# Side-chain swaps in a minibinder against a Deinococcus SCP2 domain-containing protein

Target, an SCP2 domain-containing protein from Deinococcus (possibly one domain of it): MEARKTATQFRGLLQRMLQLQTENSDGNNSQRSLLRAQAVVAFVHHEPELTLVLSGRGSSVEVNWELPPTPPDLIFELPTAEIAHRFWLGELNVMAAITSGQIRMRGNLLKAIALLPSAAGSQAAYRQAVLEESEPGEGAPLV

Starting binder, 64 residues: NKKKKKRKKERKRKMKAFDALQKIFKKQLKKLFKNDLITKEEYKDVMKMFKNERESFKAKLEKQ

Predicted starting complex, target first:
């Protein structure tokens, strides 16, 4: 209940996930899928309100935090904090969530499927970012 | 008795909807592979993902 993140906190978590993707070999796979598909994908979160946009249309993956004037190829709408967290962890059954209306996916289905090979790398990076967030700095919590 | 039958019918309907969507996803995956837009390893990995998602969903429905 009281575990919901602010937009600033959630953006920081997603920024760390993206940094980890770049630093790991799995990060190359994530960028490859976006660039190969020339895909622009948006993840619209409502708890908190935060939009992540990843574009593979240039020579490298571009990260933006607001919807572009040109519509994305693909949009995921993730309405609750719990659903968003499970989605990024890889603990949400995406097909089940779509058929039940827990999430909405709109846009270019072929590009959506082209991005699936990168999902495991993204989920691993998100899990790592979450672990880092729960770890205190030097001098672990005494309580 | 009627309550058990309604729940079983609802599970079948949910499974049918899931399978219909997954069939569409598999068709697109096959198209990507045939057009050399993903590798064989990527195709296999995604097919395994689809299988695992189906098994997980079916197990969840059976616990309801």
């Amino acid at each position: 209940m009281e575990a919901r993140k602010t937009a600033t906190q959630f953006r920081g978590l997603l920024q760390r996930m993206l940094q980890l993707q770049t630093e790991n070999s799995d990060g190359n796979n994530s960028q490859r899928s976006l660039l190969r598909a020339q895909a622009v994908v948006a993840f619209v979160h409502h708890e908190p309100e935060l939009t992540l946009v990843l574009s593979g249309r240039g020579s490298s993956v571009e990260v933006n935090w607001e919807l572009p004037p040109t519509p994305p190829d693909l949009i995921f709408e993730l309405p609750t904090a719990e659903i968003a967290h499970r989605f990024w962890l890889g603990e949400l059954n995406v097909m089940a969530a779509i058929t039940s209306g827990q999430i909405r996916m709109r846009g270019n289905l072929l590009k959506a499927i082209a991005l699936l090979p990168s999902a495991a790398g993204s989920q691993a990076a998100y899990r790592q970012a979450v672990l880092e967030e729960s770890e205190p700095g030097e001098g672990a919590p005494l309580v | 008795n009627k309550k058990k039958k309604k729940r079983k019918k609802e599970r079948k309907r949910k499974m049918k909807a899931f399978d219909a969507l997954q069939k569409i996803f598999k068709k697109q995956l096959k198209k990507l592979f045939k057009n050399d837009l993903i590798t064989k390893e990527e195709y296999k990995d995604v097919m395994k993902m689809f299988k695992n998602e189906r098994e997980s969903f079916k197990a969840k429905l059976e616990k309801q």

The site on the target was mostly helical. Its nonpolar surface included M95, A96, I98, T99, M105, L109, L110, I113, A114, L116 and P117, with the polar N93, R32 and R36 around it. The binder met this surface with two helices joined by a loop.

Every structure and binding outcome here is a model's prediction, not a measurement. Each variant was built on, and compared with, the best design up to that point, called the reference. All swaps were in the binder.

## L32V

The L32V swap in helix 1 was predicted to be advantageous. Valine kept the leucine's contacts with target L110, I113 and A114. The differences lay nearby: binder loop residues L37 and I38 gained contacts with target A114 and P117, respectively, while binder Q28 lost L110 and I113. The shorter side chain may have let the loop settle closer to the target. This variant became the reference.

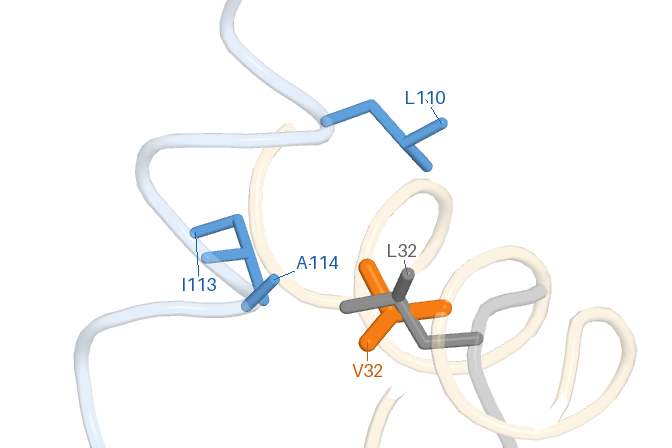
L32V beside target L110, I113 and A114, with the old side chain in gray, the new one in orange and target residues in blue. The close-ups each come from a single predicted structure, whose polar contacts are dashed; the description keeps to bonds found in a majority of the models.

## F50I

With F50I in helix 2, predicted affinity fell. Phenylalanine had reached both M95 and L116 on the target, whereas isoleucine reached only M95. A new contact between binder E53 and target M95 did not make up the difference. Both side chains are hydrophobic, so the ring's size and reach probably mattered. F50 stayed.

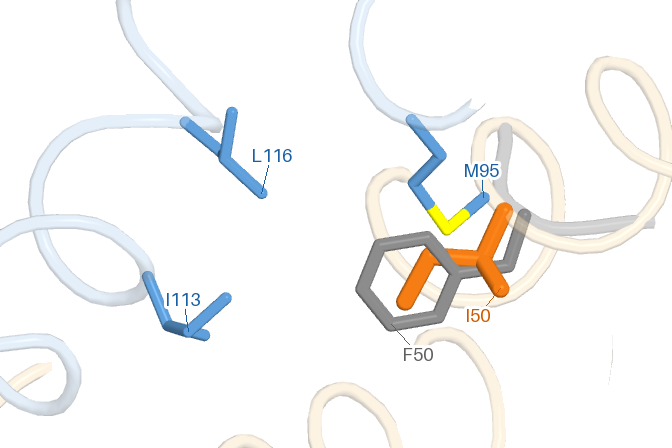
F50I with target M95, I113 and L116.

## S56D

S56D, also in helix 2, left predicted affinity about level. Serine had only grazed target N93, and aspartate formed a hydrogen bond with it. Exposed polar groups give up bonds to water when they pair, so such a bond may bring little net gain. The swap was not kept.

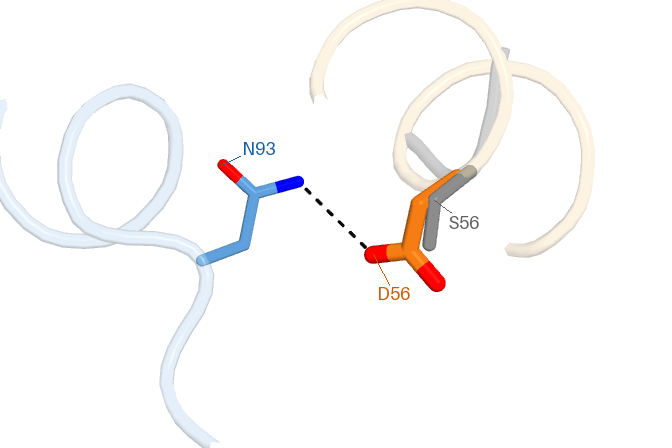
S56D next to target N93.

## F50A

Predicted affinity fell sharply with F50A. Alanine had no lasting contact with the target, giving up both M95 and L116. Binder F25 picked up target L116 but lost L109, and binder E42 lost a salt bridge that it made to target R32 in the reference. Phenylalanine, isoleucine and alanine thus ranked in order of size, suggesting that position 50 had a sizeable nonpolar space to fill. The reference was unchanged.

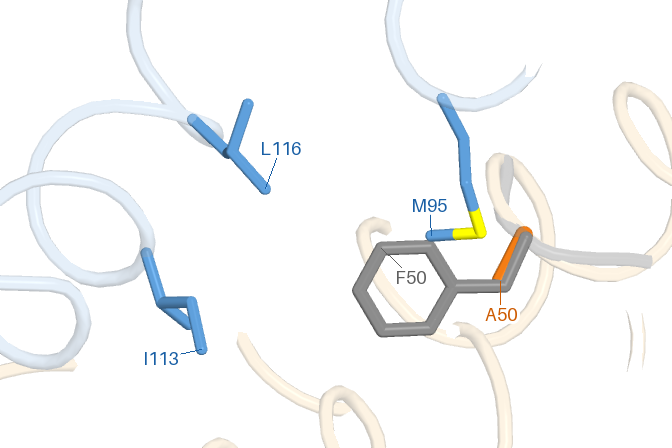
F50A with target M95, I113 and L116.

## F18I

The helix 1 swap F18I was predicted to be tolerated, with no clear gain or loss. Isoleucine lay against target M95 and A96, just as phenylalanine had. Unlike at position 50, a branched aliphatic side chain seemed able to do the ring's job. The reference kept F18.

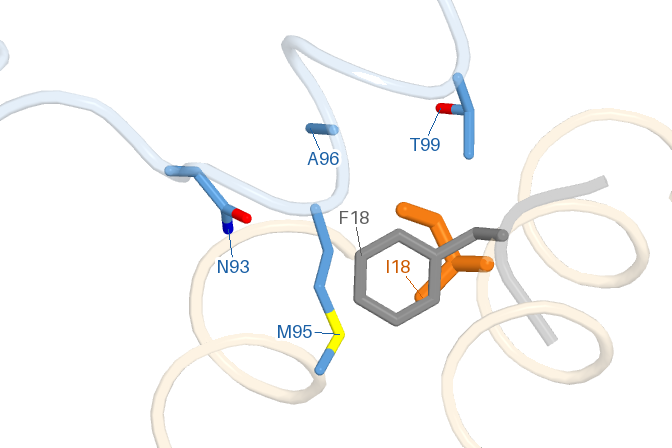
F18I among target N93, M95, A96 and T99.

## I38V, E42K and M49I

Together, I38V, E42K and M49I were predicted to be severely damaging, and no reliable bound structure emerged. In the reference, binder I38 had touched target A114 and P117, and M49 had touched L116. Binder E42, in helix 2, had formed salt bridges with target R32 and R36 while resting against P117. A lysine facing arginines would be expected to repel them, but the swaps came together and their effects could not be separated. None was kept.

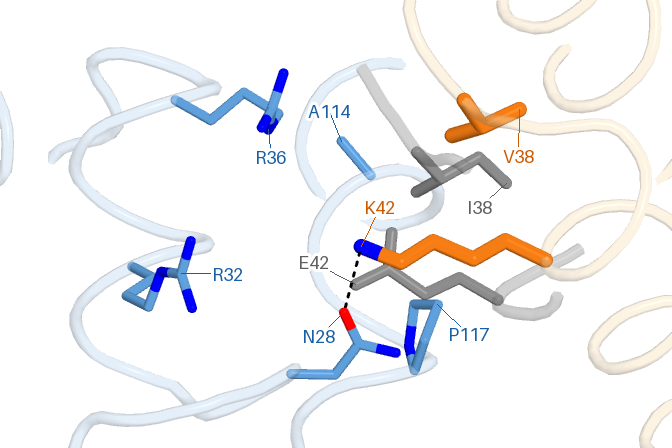
E42K and I38V with target N28, R32, R36, A114 and P117.

## E42L, F50H and E53P

Combining E42L, F50H and E53P in helix 2 made predicted affinity fall steeply, leaving the binder's placement uncertain. Each swap had a plausible cost. Leucine could not form salt bridges with target R32 and R36, and histidine was a more polar partner for M95 and L116. Proline could distort the helix where binder E53 had made a backbone hydrogen bond with target N93. The reference stood.

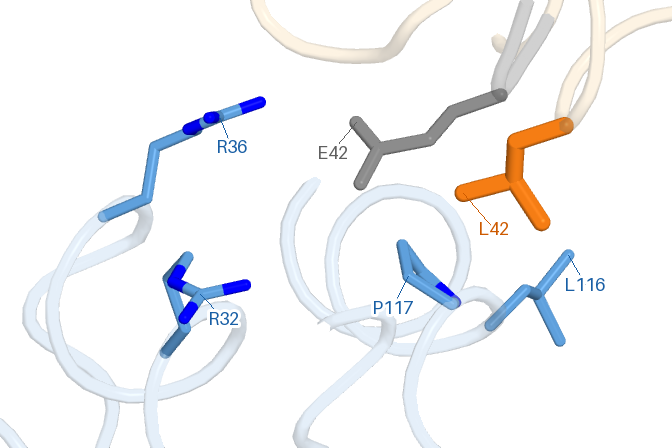
E42L with target R32, R36, L116 and P117.

## E42L

On its own, E42L was predicted to be severely damaging. Again there was no dependable model of the complex, so this swap alone was enough to produce a result like that of the preceding triple. Leucine suits a helix and might still have touched target P117, but it offered no charge to R32 and R36. The likeliest reading was that the glutamate's salt bridges anchored this end of the interface. E42 was retained.

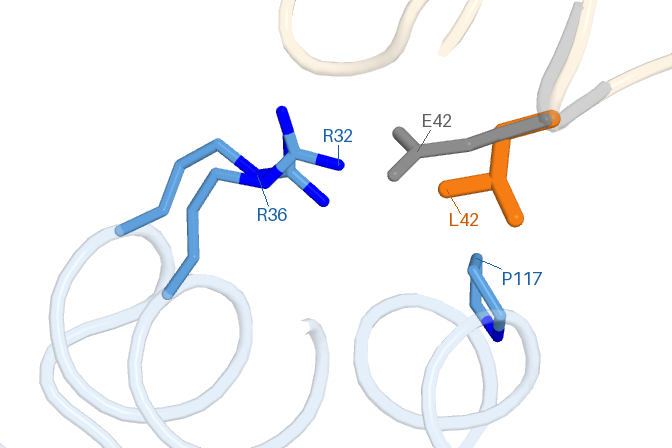
E42L laid onto the reference's pose, with target R32, R36 and P117.

## K3T, F25M and E53Q

The variant with K3T, F25M and E53Q showed little change in predicted affinity. Position 3 had no stable contact with the target either way. In helix 1, methionine at 25 kept target M95 and I113 but gave up the ring's contacts with M105 and L109. Glutamine at 53 kept the contact and backbone hydrogen bond with target N93. Either the lost packing mattered little or another swap offset it. The set was not carried forward.

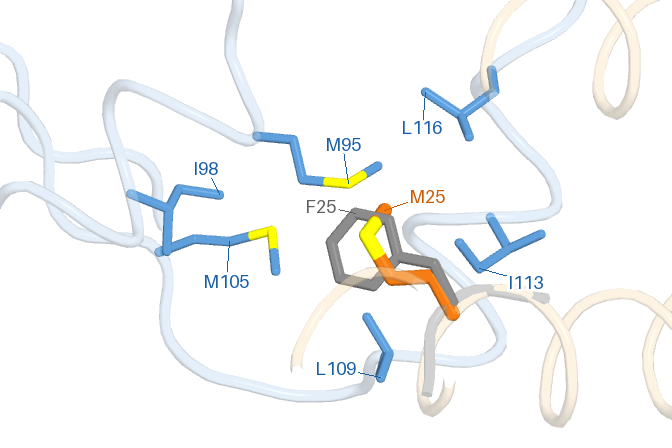
F25M among target M95, I98, M105, L109, I113 and L116.

## F18A

F18A lowered predicted affinity. Where phenylalanine had rested on target M95 and A96, alanine only brushed M95 and T99, and binder F50 also lost its contact with M95. Since isoleucine had been tolerated, position 18 appeared to need nonpolar bulk, though not necessarily a ring. The swap was dropped.

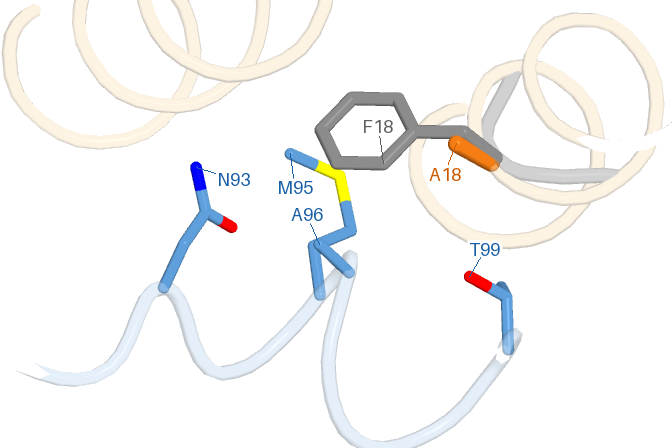
F18A among target N93, M95, A96 and T99.

## F25L, L37Q and F57Y

A large fall in predicted affinity followed F25L, L37Q and F57Y. Leucine at 25 kept target M95, L109 and I113 but lost M105. Glutamine at 37 preserved the backbone hydrogen bond with target R36 but lost the leucine's contacts with L110 and A114. Tyrosine at 57, in helix 2, still touched target A96.

Elsewhere, binder Q28 and K31 gained contacts with target L110, and binder E42 lost its salt bridge to R32. A polar residue in the loop may have loosened that end of the interface, but no variant isolated L37Q. The reference remained in place.

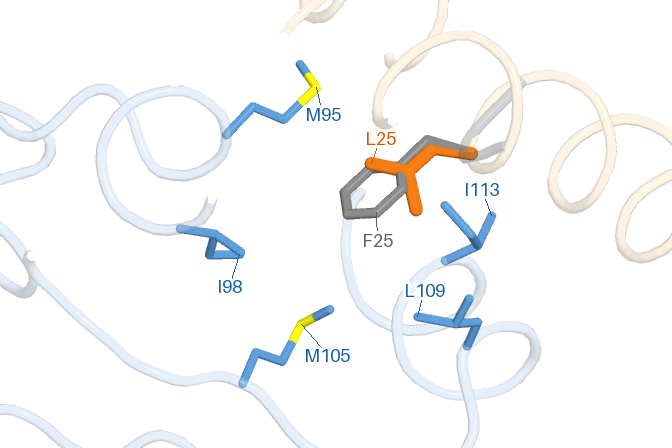
F25L among target M95, I98, M105, L109 and I113.

## F25N, E42Q and E53K

The swaps F25N, E42Q and E53K were predicted to be highly damaging, and the binder could not be placed with confidence. Asparagine put a polar group where F25 had met the target's hydrophobic surface, and lysine reversed the charge beside target N93. Glutamine at 42 kept glutamate's shape but not the charge that had paired with target R32 and R36. The result fitted a need for that charge without isolating it. All three were discarded.

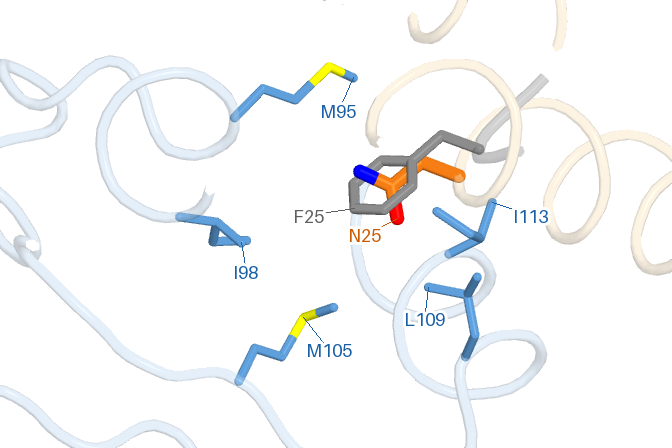
F25N laid onto the reference's pose, with target M95, I98, M105, L109 and I113.

## V46L

With V46L in helix 2, predicted affinity fell a long way. Leucine touched target L116 and P117 just as valine had, and the only contact lost was between binder L21 and target T99. The contacts did not explain so large a drop. One possibility was that the longer side chain crowded a snug spot and shifted the binder. V46 stayed.

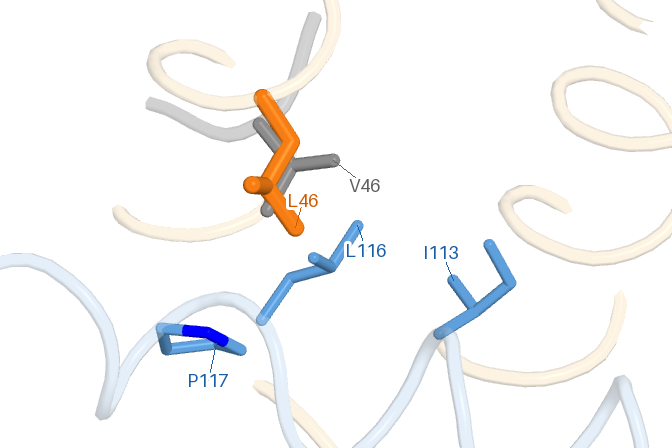
V46L with target I113, L116 and P117.

## L37Q, E42V and E53H

L37Q, E42V and E53H together were predicted to be very damaging, yielding no trustworthy bound structure. The variant made a nonpolar loop residue polar, removed the acidic partner of target R32 and R36, and put histidine beside target N93. Given the result for E42L, losing the glutamate might have been sufficient, though the other swaps could have contributed. Nothing was carried forward.

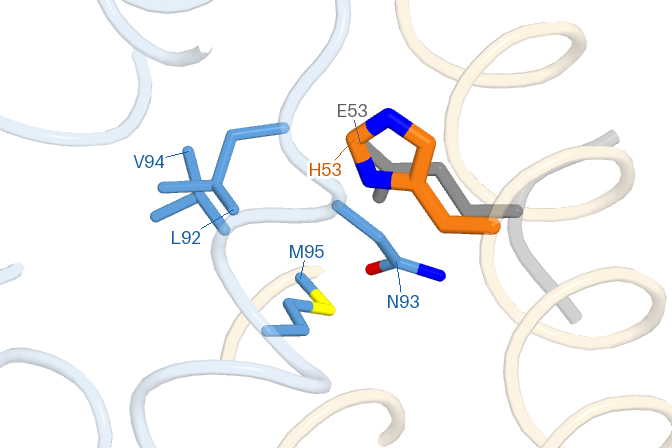
E53H with target L92, N93, V94 and M95.

## E53V

E53V was predicted to be tolerated, performing about as well as the reference. Valine lost the glutamate's packing against target N93, yet the backbone hydrogen bond survived. In contrast to position 42, the negative charge here appeared dispensable. The reference did not change.

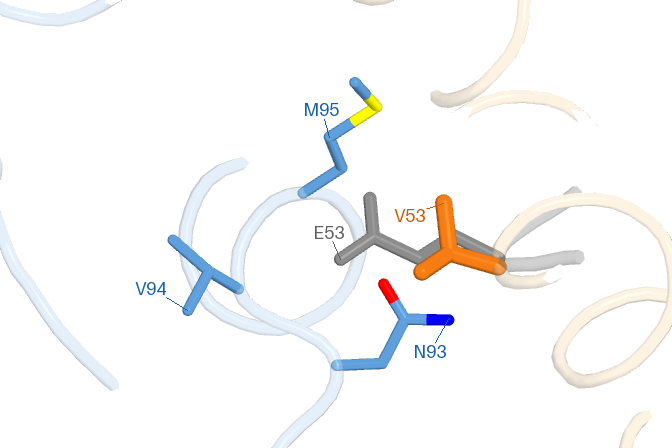
E53V with target N93, V94 and M95.

## Q22L, Q28A and E53Q

Predicted affinity rose with Q22L, Q28A and E53Q. In helix 1, leucine at 22 kept the contact with target M95 and alanine at 28 kept the one with L109, each replacing a polar side chain against a nonpolar partner. Glutamine at 53 held on to its interactions with target N93 and added both packing against M95 and a hydrogen bond to that residue's backbone. Binder K31 gained a contact with target L110, and binder K60 no longer sat near the like charge of target R86.

Any of these changes could have helped. E53Q had already appeared in a neutral combination, without the M95 contacts, so it could not be credited alone. This variant became the reference.

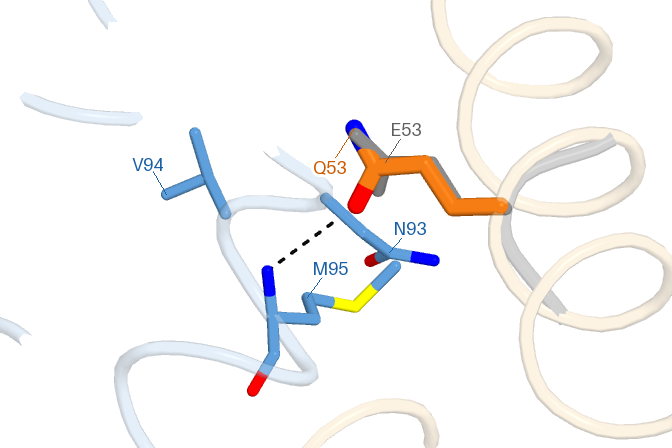
E53Q with target N93, V94 and M95.

## F25V

F25V made little difference to predicted affinity. Valine touched only target I113, giving up the ring's contacts with M95, M105 and L109. Those losses did not account for the level outcome, and showed that a widely connected residue need not be essential. Contact with I113, which methionine had also kept, may have been enough. F25 was retained.

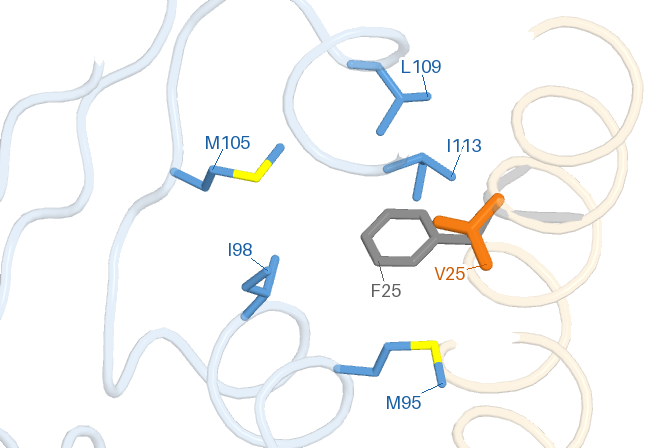
F25V among target M95, I98, M105, L109 and I113.

## F18G, I38P and E42L

For F18G, I38P and E42L, predicted affinity fell heavily, and no credible complex was obtained. Glycine removed the bulk that had covered target M95 and A96, while proline might have reshaped the loop beside A114 and P117. E42L, which removed the charge facing target R32 and R36, had already been severely damaging alone, so little could be learned about the other two. The reference was kept.

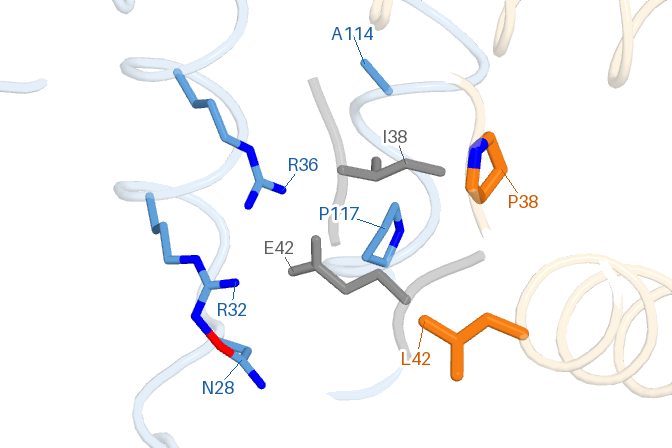
E42L and I38P laid onto the reference's pose, with target N28, R32, R36, A114 and P117.

## The resulting design

The best design overall carried Q22L, Q28A, L32V and E53Q. Its predicted binding was far better than that of the starting binder, and its interface was modelled with confidence.

Final sequence: NKKKKKRKKERKRKMKAFDALLKIFKKALKKVFKNDLITKEEYKDVMKMFKNQRESFKAKLEKQ

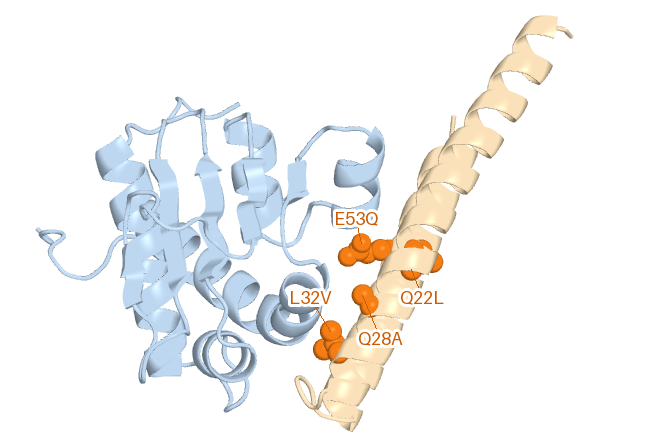
The whole final complex, with the target in pale blue, the binder in pale orange and side chains that differ from the start as orange spheres.

## What this target wants from a binder

The predictions favor glutamate at binder position 42, facing target R32 and R36. Every variant that replaced it lost its reliable bound structure, although only leucine was tested alone.

On the nonpolar surface, they favor a fit specific to each position. Position 50 did best with phenylalanine spanning target M95 and L116. Position 18 took phenylalanine or isoleucine against M95 and A96. Valine beat leucine both at 32, against L110, I113 and A114, and at 46, against L116 and P117. Position 25 was more forgiving, accepting valine as well as phenylalanine.

The predictions also favor L22, A28 and Q53 as a set, near target M95, L109 and N93. Keeping the loop's L37 and I38 nonpolar looks prudent, though they were changed only in combinations. The changes to avoid are removing the negative charge at 42, shrinking 50, cutting 18 down to alanine and enlarging 46.